# A minibinder against a Clostridia cupin domain-containing protein

The target is a cupin domain-containing protein from Clostridia.

Target sequence: MIRRKDELTKVVGPIEGGKGNITRELLIEGDELKNQAKVFAKLSVPVGGSVGLHEHNKDYEVYYILSGKGEVLDGDKIVQVNEGDVVYAINTKHYIENIGDEELVFLAVIINL

Starting binder sequence: RSYARLLTWREIMELIERARARGNEEAARKFLELREYLEREGPAALRSRRYRELVEEAIREFEQ

The predicted pose of the binder on its target:
């Protein structure tokens, strides 16, 4: 099965109380996730936007940065992330904010433990 | 205590519901103010004196 980029389900709105409207393009969804993942999506964060502070319990989240410049909470540290970088969050609170002057785009995957 | 440092959006929503269920309108109002502040300011707020003060005031009122 091939899904074309113009056929992706899009969900637009704030995520976890963050700033701005985040576009989520669902790459796979519903029964395709096989109860193994909660999220498998491409996220686009507007300039000044963010995914709000949230926590992972009994799952983990991975971001793979496709373009733009982000700032993440990694444990107790605030760290900049750029294209090609990977964020891994398990048993922790984290957020991501667009600190660049263009859209921040990343793959987001939440895997069940 | 986890409440004294960083509260997630979901935790704040739960605390609002719990405060309202107890009839504690002051605590509910303080948690609402915190929610609106985070929504407006984004993650920059987590480092602010304003955030720390709002969290401490809201928790203090909730736990009276």
């Amino acid at each position: 099965m091939i899904r074309r980029k113009d056929e992706l389900t899009k969900v637009v709105g704030p995520i976890e109380g963050g700033k701005g409207n985040i576009t989520r393009e669902l790459l796979i969804e519903g029964d395709e996730l096989k109860n193994q993942a909660k999220v498998f999506a491409k996220l686009s964060v507007p300039v000044g936007g963010s995914v709000g502070l949230h926590e992972h319990n009994k799952d983990y989240e991975v971001y793979y940065i496709l373009s733009g410049k982000g700032e993440v909470l990694d444990g107790d540290k605030i760290v900049q992330v750029n294209e090609g970088d990977v964020v891994y969050a398990i048993n922790t609170k984290h957020y991501i904010e667009n600190i660049g002057d263009e859209e921040l785009v990343f793959l987001a995957v939440i895997i069940n433990l | 205590r986890s409440y004294a440092r960083l509260l997630t959006w979901r935790e704040i929503m739960e605390l609002i519901e719990r405060a309202r269920a107890r009839g504690n309108e002051e605590a509910a109002r303080k948690f609402l103010e915190l929610r609106e502040y985070l929504e407006r300011e984004g993650p920059a707020a987590l480092r602010s004196r304003r955030y720390r003060e709002l969290v401490e005031e809201a928790i203090r009122e909730f736990e009276q």

All structures here, and the effects of all substitutions, come from computation rather than measurement.

## The N-terminal loop and the helical face

The starting binder is the first template, and the first candidate makes four substitutions in it: L6E, W9T, P43L and R47K. Loop residue L6 touches target L53 and hydrogen-bonds through its backbone to target K93, while W9, in helix 1, lies against target E16 and G17. In helix 3, P43 rests on target S50, Y95 and E97, and R47 pairs with target E71 and touches I78. The candidate is predicted to associate far less readily than the template, with no reliable placement. Too many contacts change to single out a cause.

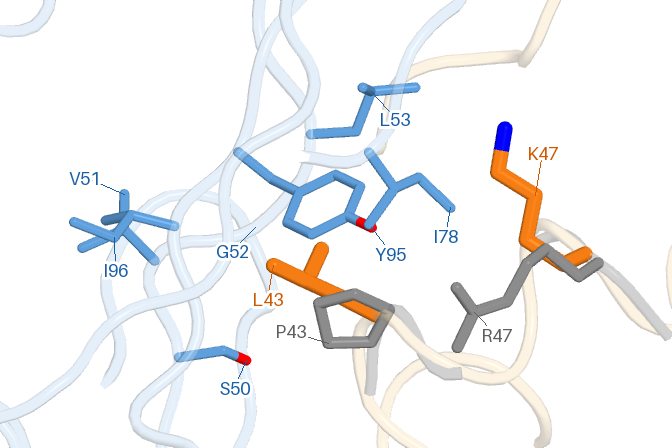
P43L and R47K near target S50, L53, I78 and Y95, with old side chains gray, new ones orange and target residues blue. Here and below, any dashes link polar atoms that lie close in one sampled model; the text counts only contacts that most of the models share.

The next candidate combines L6A, W9I, R10A and P43I, revisiting three of those positions and adding R10, which forms a salt bridge with target E16. The set renders the binder far less potent in the prediction, and its position is uncertain. Smaller side chains at 6, 9 and 10 may give up useful surface, and isoleucine may fit poorly in proline's place.

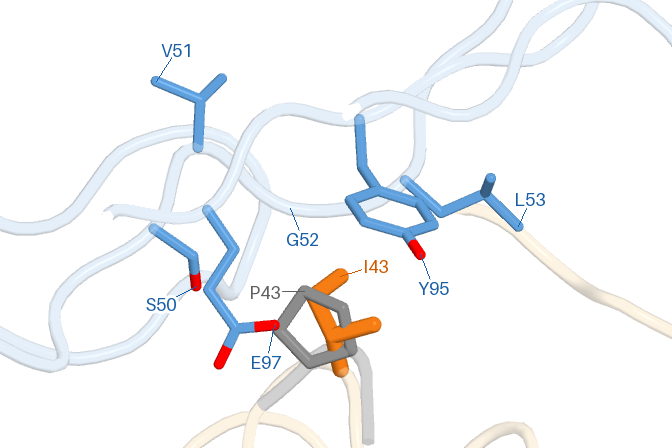
P43I beside target S50, L53, Y95 and E97.

E11P, E39K, R40H and L46F follow. Binder E11 pairs with target K93, despite lying near the like-charged E55, and L46 sits against target L53 and Y95. In helix 2, E39 grazes target G17 and K19, and R40 grazes K19. This variant is a much weaker predicted binder, without a well-defined complex. Proline cannot keep the salt bridge and phenylalanine may crowd the leucine site, though neither is tested alone.

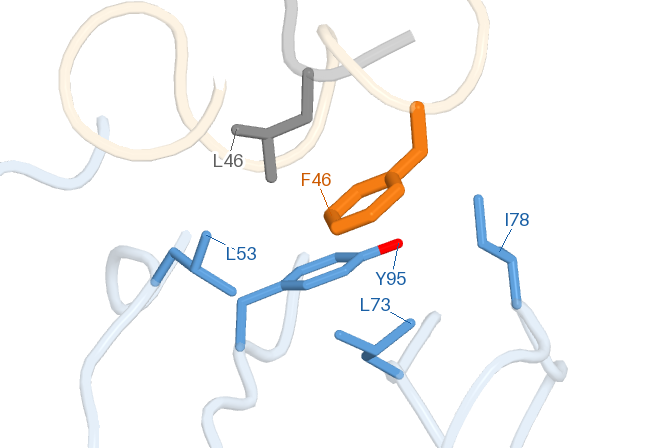
L46F among target L53, L73, I78 and Y95.

## Position 9 and the target's glycine-rich loop

W9H alone replaces the tryptophan lying against target E16 and G17. It makes the binder bind better in the model and becomes the template. H9 keeps both contacts and adds a backbone-to-backbone hydrogen bond with target L53, while binder R10 stops packing on E16 but retains its salt bridge. The smaller ring plausibly lets the two main chains approach more closely.

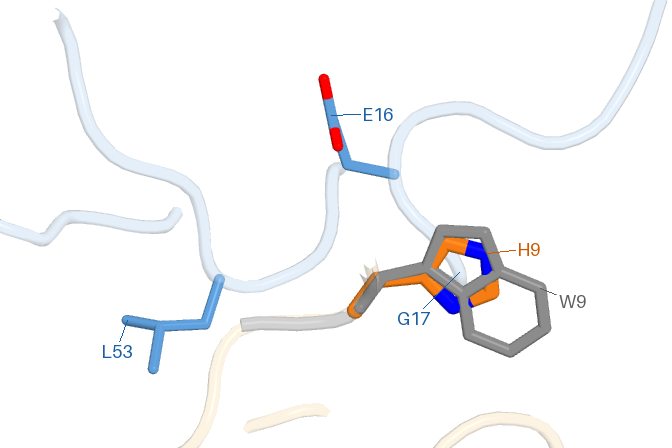
W9H with target E16, G17 and L53.

H9N exchanges that ring for an amide, and R40E reverses a charge that just reaches target K19. Relative to the template, the pair makes the predicted interaction weaker. N9 preserves the histidine's contacts, hydrogen bond included, and E40 remains marginal, but binder R10 loses its salt bridge to target E16. That loss or the missing ring could contribute; the two substitutions cannot be separated here.

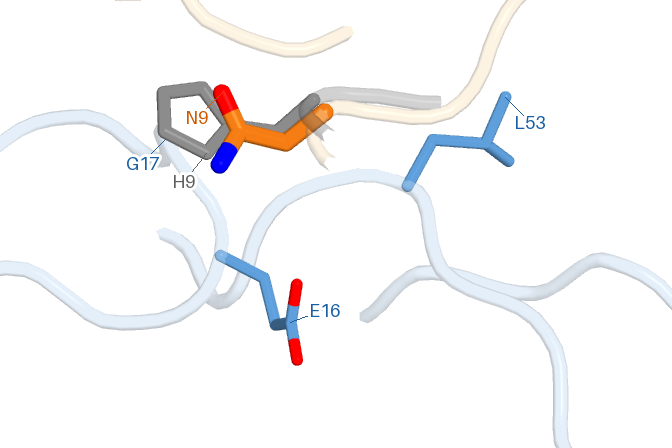
H9N with target E16, G17 and L53.

## The contacts around target L53

T8R changes the loop residue just before helix 1, a threonine nestled against target L53, H54 and K93. Per the model, it probably lowers affinity sharply, and no dependable binding mode remains. The loss belongs to this one substitution. A long cation may be hard to accommodate beside target K93, and threonine may also cap the start of the helix.

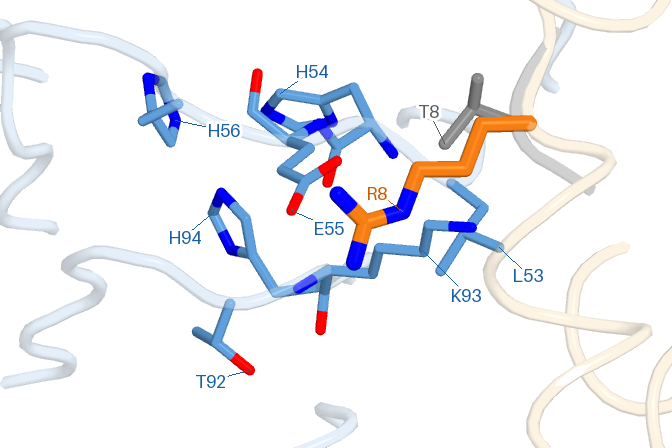
T8R beside target L53, H54, E55 and K93.

T8M, H9R, R10H and R40Y together alter that threonine, the histidine on target E16 and G17, the salt bridge to E16 and the fleeting contact with K19. The candidate is expected to associate much less readily, and cannot be placed with confidence. Long side chains at 8 and 9 may prevent the close approach of the backbones.

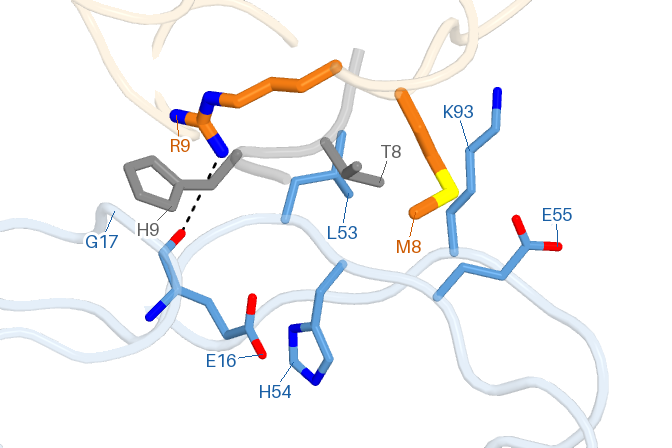
T8M and H9R near target E16, G17, L53, H54 and K93.

Another candidate carries T8V, E11F, L38I and A44G. Binder T8 and E11 both engage target K93, whereas L38 only brushes target G17, and A44 target E97. These substitutions render the modelled binder far less potent and leave its placement unresolved. Valine has threonine's shape without its hydroxyl, and phenylalanine cannot form a salt bridge, so lost polar interactions are one possible cause.

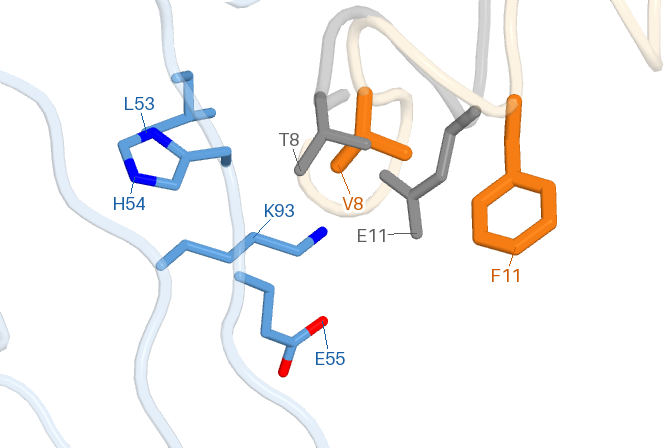
T8V and E11F beside target L53, H54, E55 and K93.

L6I, T8V, E11R and L38R change three binder residues that meet target K93, with L6 now doing so only through its backbone, and one at the fringe of target G17. As a variant of the template, this is a far weaker predicted binder, again of uncertain position. Arginine at 11 could suit target E55, but would replace attraction to K93 with repulsion. Its own share is unknown.

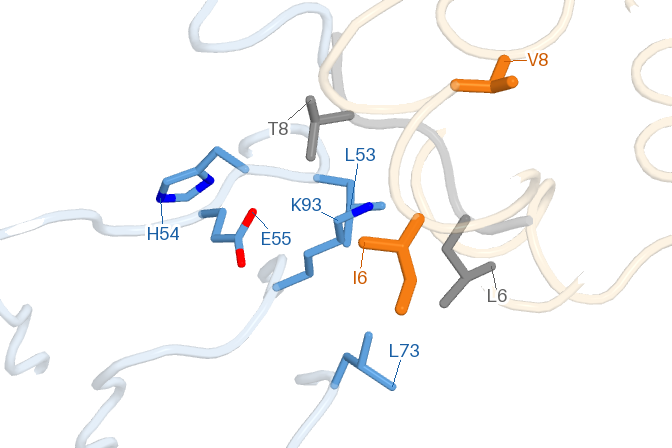
T8V and L6I near target L53, H54, L73 and K93.

L46N and R47K concern helix 3 alone. L46 covers target L53 and Y95, while R47 pairs with target E71, touches I78 and, in this template, hydrogen-bonds to Y95. The pair makes the binder bind much worse in the prediction, with no credible arrangement. Asparagine probably suits the hydrophobic patch poorly, and lysine keeps the charge but lacks arginine's broad hydrogen-bonding head.

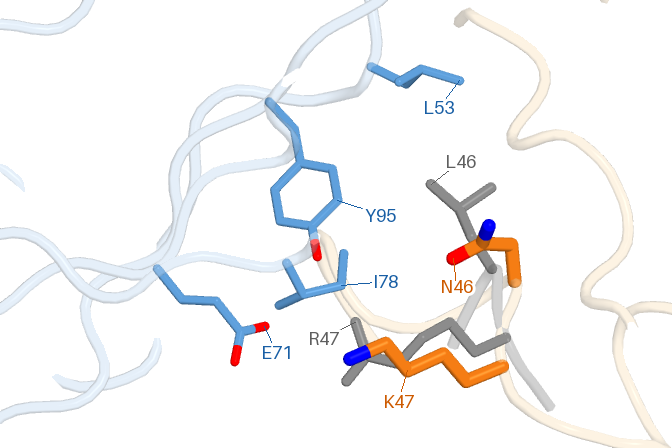
R47K and L46N near target L53, E71, I78 and Y95.

## Helix 2 and the loop

L32E and E39Q both lie in helix 2, where L32 has no lasting target contact and E39 now rests on target G17. Relative to the template, they make the computed interaction stronger, and both are carried forward. E32 stays clear of the target and Q39 keeps the G17 contact, so the contacts do not explain the gain. A neutral amide might sit more comfortably near target E16, but the credit belongs to the pair.

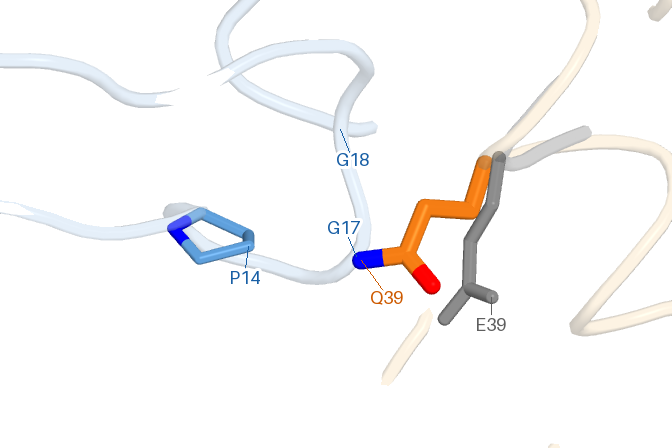
E39Q beside target P14, G17 and G18.

L6N and E11S replace two partners of target K93, one bound through its backbone and one through its charge. According to the model, they probably reduce affinity greatly. The binder shifts, N6 and S11 merely graze target D76, and binder R47 loses its hydrogen bond to target Y95. The hold on K93 appears to help keep the whole interface in register.

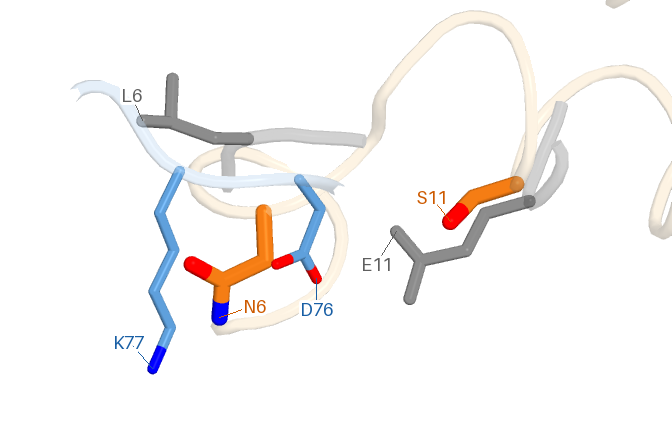
L6N and E11S near target D76 and K77.

L6V and R10K are more conservative, changing the residue backbone-bonded to target K93 and an arginine that by now scarcely reaches target E16. This candidate is predicted to associate less readily than the template. V6 keeps the hydrogen bond and touches target L53, and K10 makes a salt bridge with E16. However, binder P43 trades target E97 for G52, and R47 loses its bond to target Y95. The local gains may come at the expense of helix 3's fit.

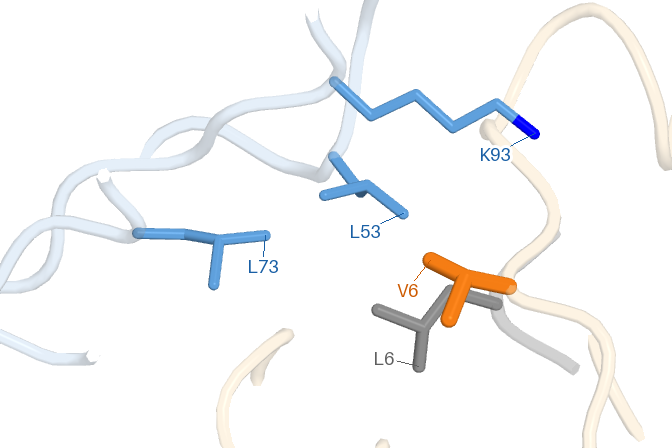
L6V with target L53, L73 and K93.

Y37F removes a hydroxyl from a helix 2 residue with no persistent target contact. It renders the binder about equally potent in the prediction, and the template is retained. F37 also stays off the target, although binder L6 regains contact with target L53. The hydroxyl seems to matter little.

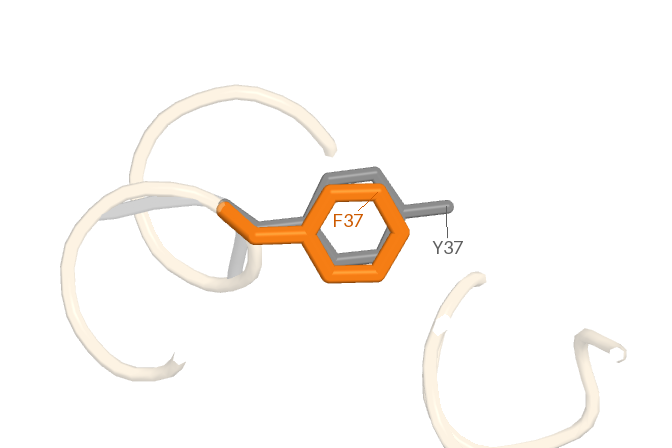
Y37F, with no target residue close enough to be shown.

## The margins and their neighbours

L7E and T8V alter adjacent loop residues: L7 skims target L53, and T8 sits against target L53, H54 and K93. The variant is a much weaker computed binder, lacking a trustworthy placement. Every candidate containing T8V fares badly, which suggests a role for the hydroxyl, but each has other changes, here a new charge near a target leucine.

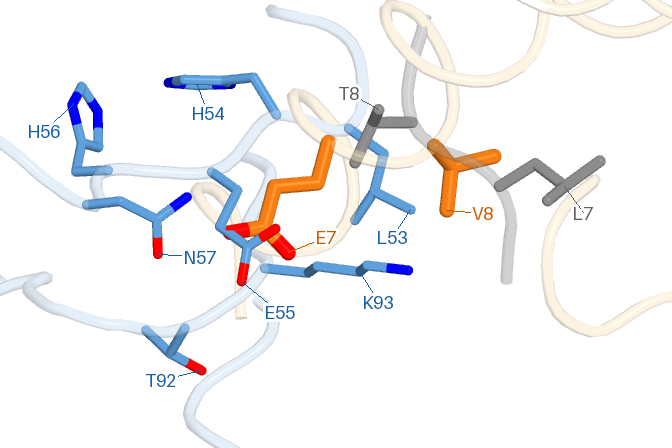
T8V and L7E near target L53, H54, E55 and K93.

L6M, L7R, A44F and R47Y span the loop and helix 3. L6 bonds to target K93, L7 and A44 lightly touch target L53 and E97 respectively, and R47 engages target E71, I78 and Y95. The set makes the modelled binder bind far worse, with no clear docking position. Tyrosine cannot reproduce arginine's salt bridge, and phenylalanine at 44 may add too much bulk.

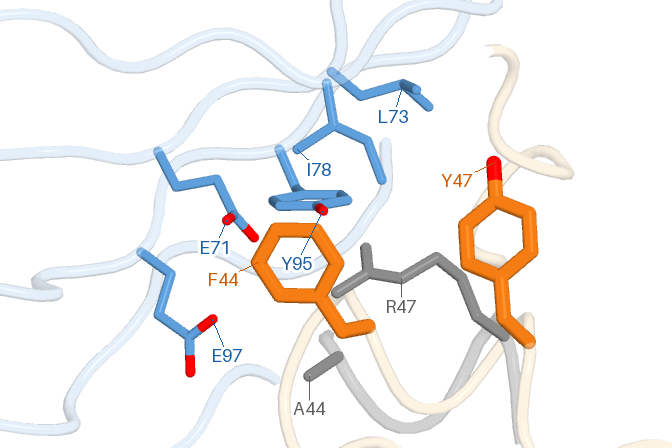
R47Y and A44F near target E71, I78, Y95 and E97.

Q39N shortens the helix 2 side chain resting on target G17, and E41F replaces a glutamate at the edge of target K19. Relative to the template, the predicted interaction is much weaker. N39 hydrogen-bonds to the backbone of target G18 in place of the G17 packing, and F41 remains peripheral. Lost packing or lost attraction to K19 may outweigh the new bond, though such small contact changes hardly explain the size of the drop.

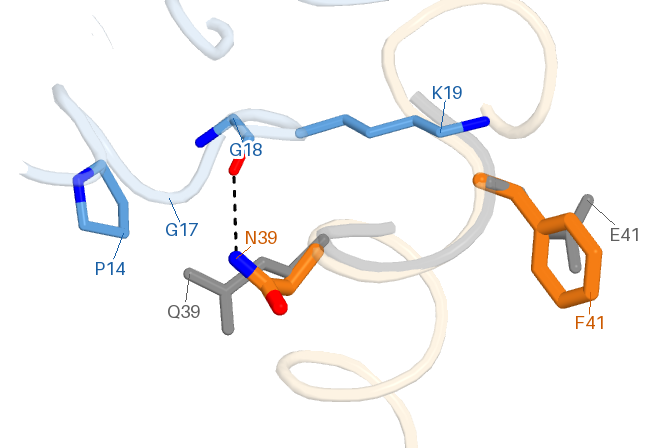
Q39N and E41F beside target P14, G17, G18 and K19.

R10Q, E14D, R40E and I59W involve little direct contact. R10 and R40 only graze target E16 and K19 respectively, and neither E14 in helix 1 nor I59 in helix 4 touches the target consistently. Per the model, the combination probably boosts affinity, and it becomes the template. E40 still grazes K19, and the other three make no lasting contact. Elsewhere, binder Y3 settles on target L73 and D76, and the backbone of A4 hydrogen-bonds to target K93. The benefit may thus be indirect, through a better seated N-terminal loop, and no single substitution can claim it.

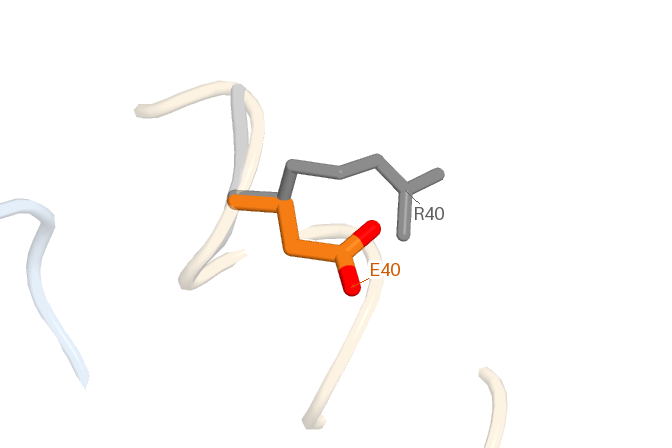
R40E, with no target residue near enough to be drawn.

## What the target asks of a binder

The best design carries W9H, R10Q, E14D, L32E, E39Q, R40E and I59W. It is predicted to bind far better than the starting binder, with a confidently modelled interface.

Final binder sequence: RSYARLLTHQEIMDLIERARARGNEEAARKFEELREYLQEEGPAALRSRRYRELVEEAWREFEQ

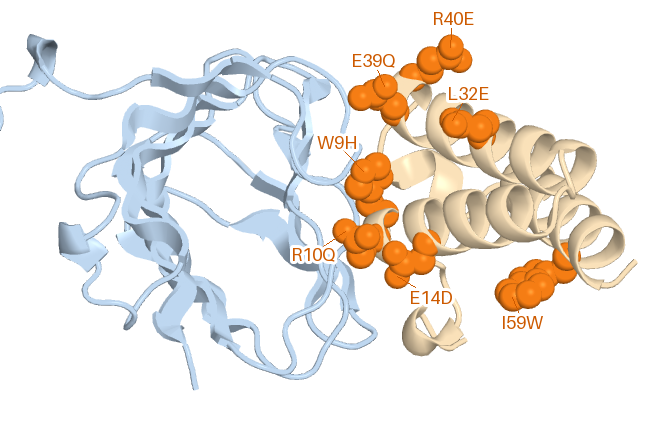
The final complex, with the target pale blue, the binder pale orange and side chains that differ from the start as orange spheres.

The predictions favor a binder that holds closely to target L53 and K93. Binder A4 and L6 offer backbone hydrogen bonds to K93, E11 supplies a salt bridge to it, and Y3 lays an aromatic ring on target L73, D76 and I78. Position 8 appears to need a small polar side chain such as threonine. At 9, histidine is preferred to tryptophan, covering target E16 and G17 while the backbone bonds to L53.

On the helices, the predictions favor keeping compact P43 against target S50, Y95 and E97, aliphatic L46 on L53 and Y95, and R47 on I78 and Y95, although these are only ever changed alongside other residues. Glutamine at 39 is compatible with packing on target G17. Salt bridges to target E16 and E71 seem dispensable, since the final design has neither.

The clearest thing to avoid is arginine at position 8. Combinations that remove the acid at 11 or disturb 43, 46 or 47 are also strongly disfavored, and an added hydrogen bond or salt bridge does not by itself ensure a better predicted binder.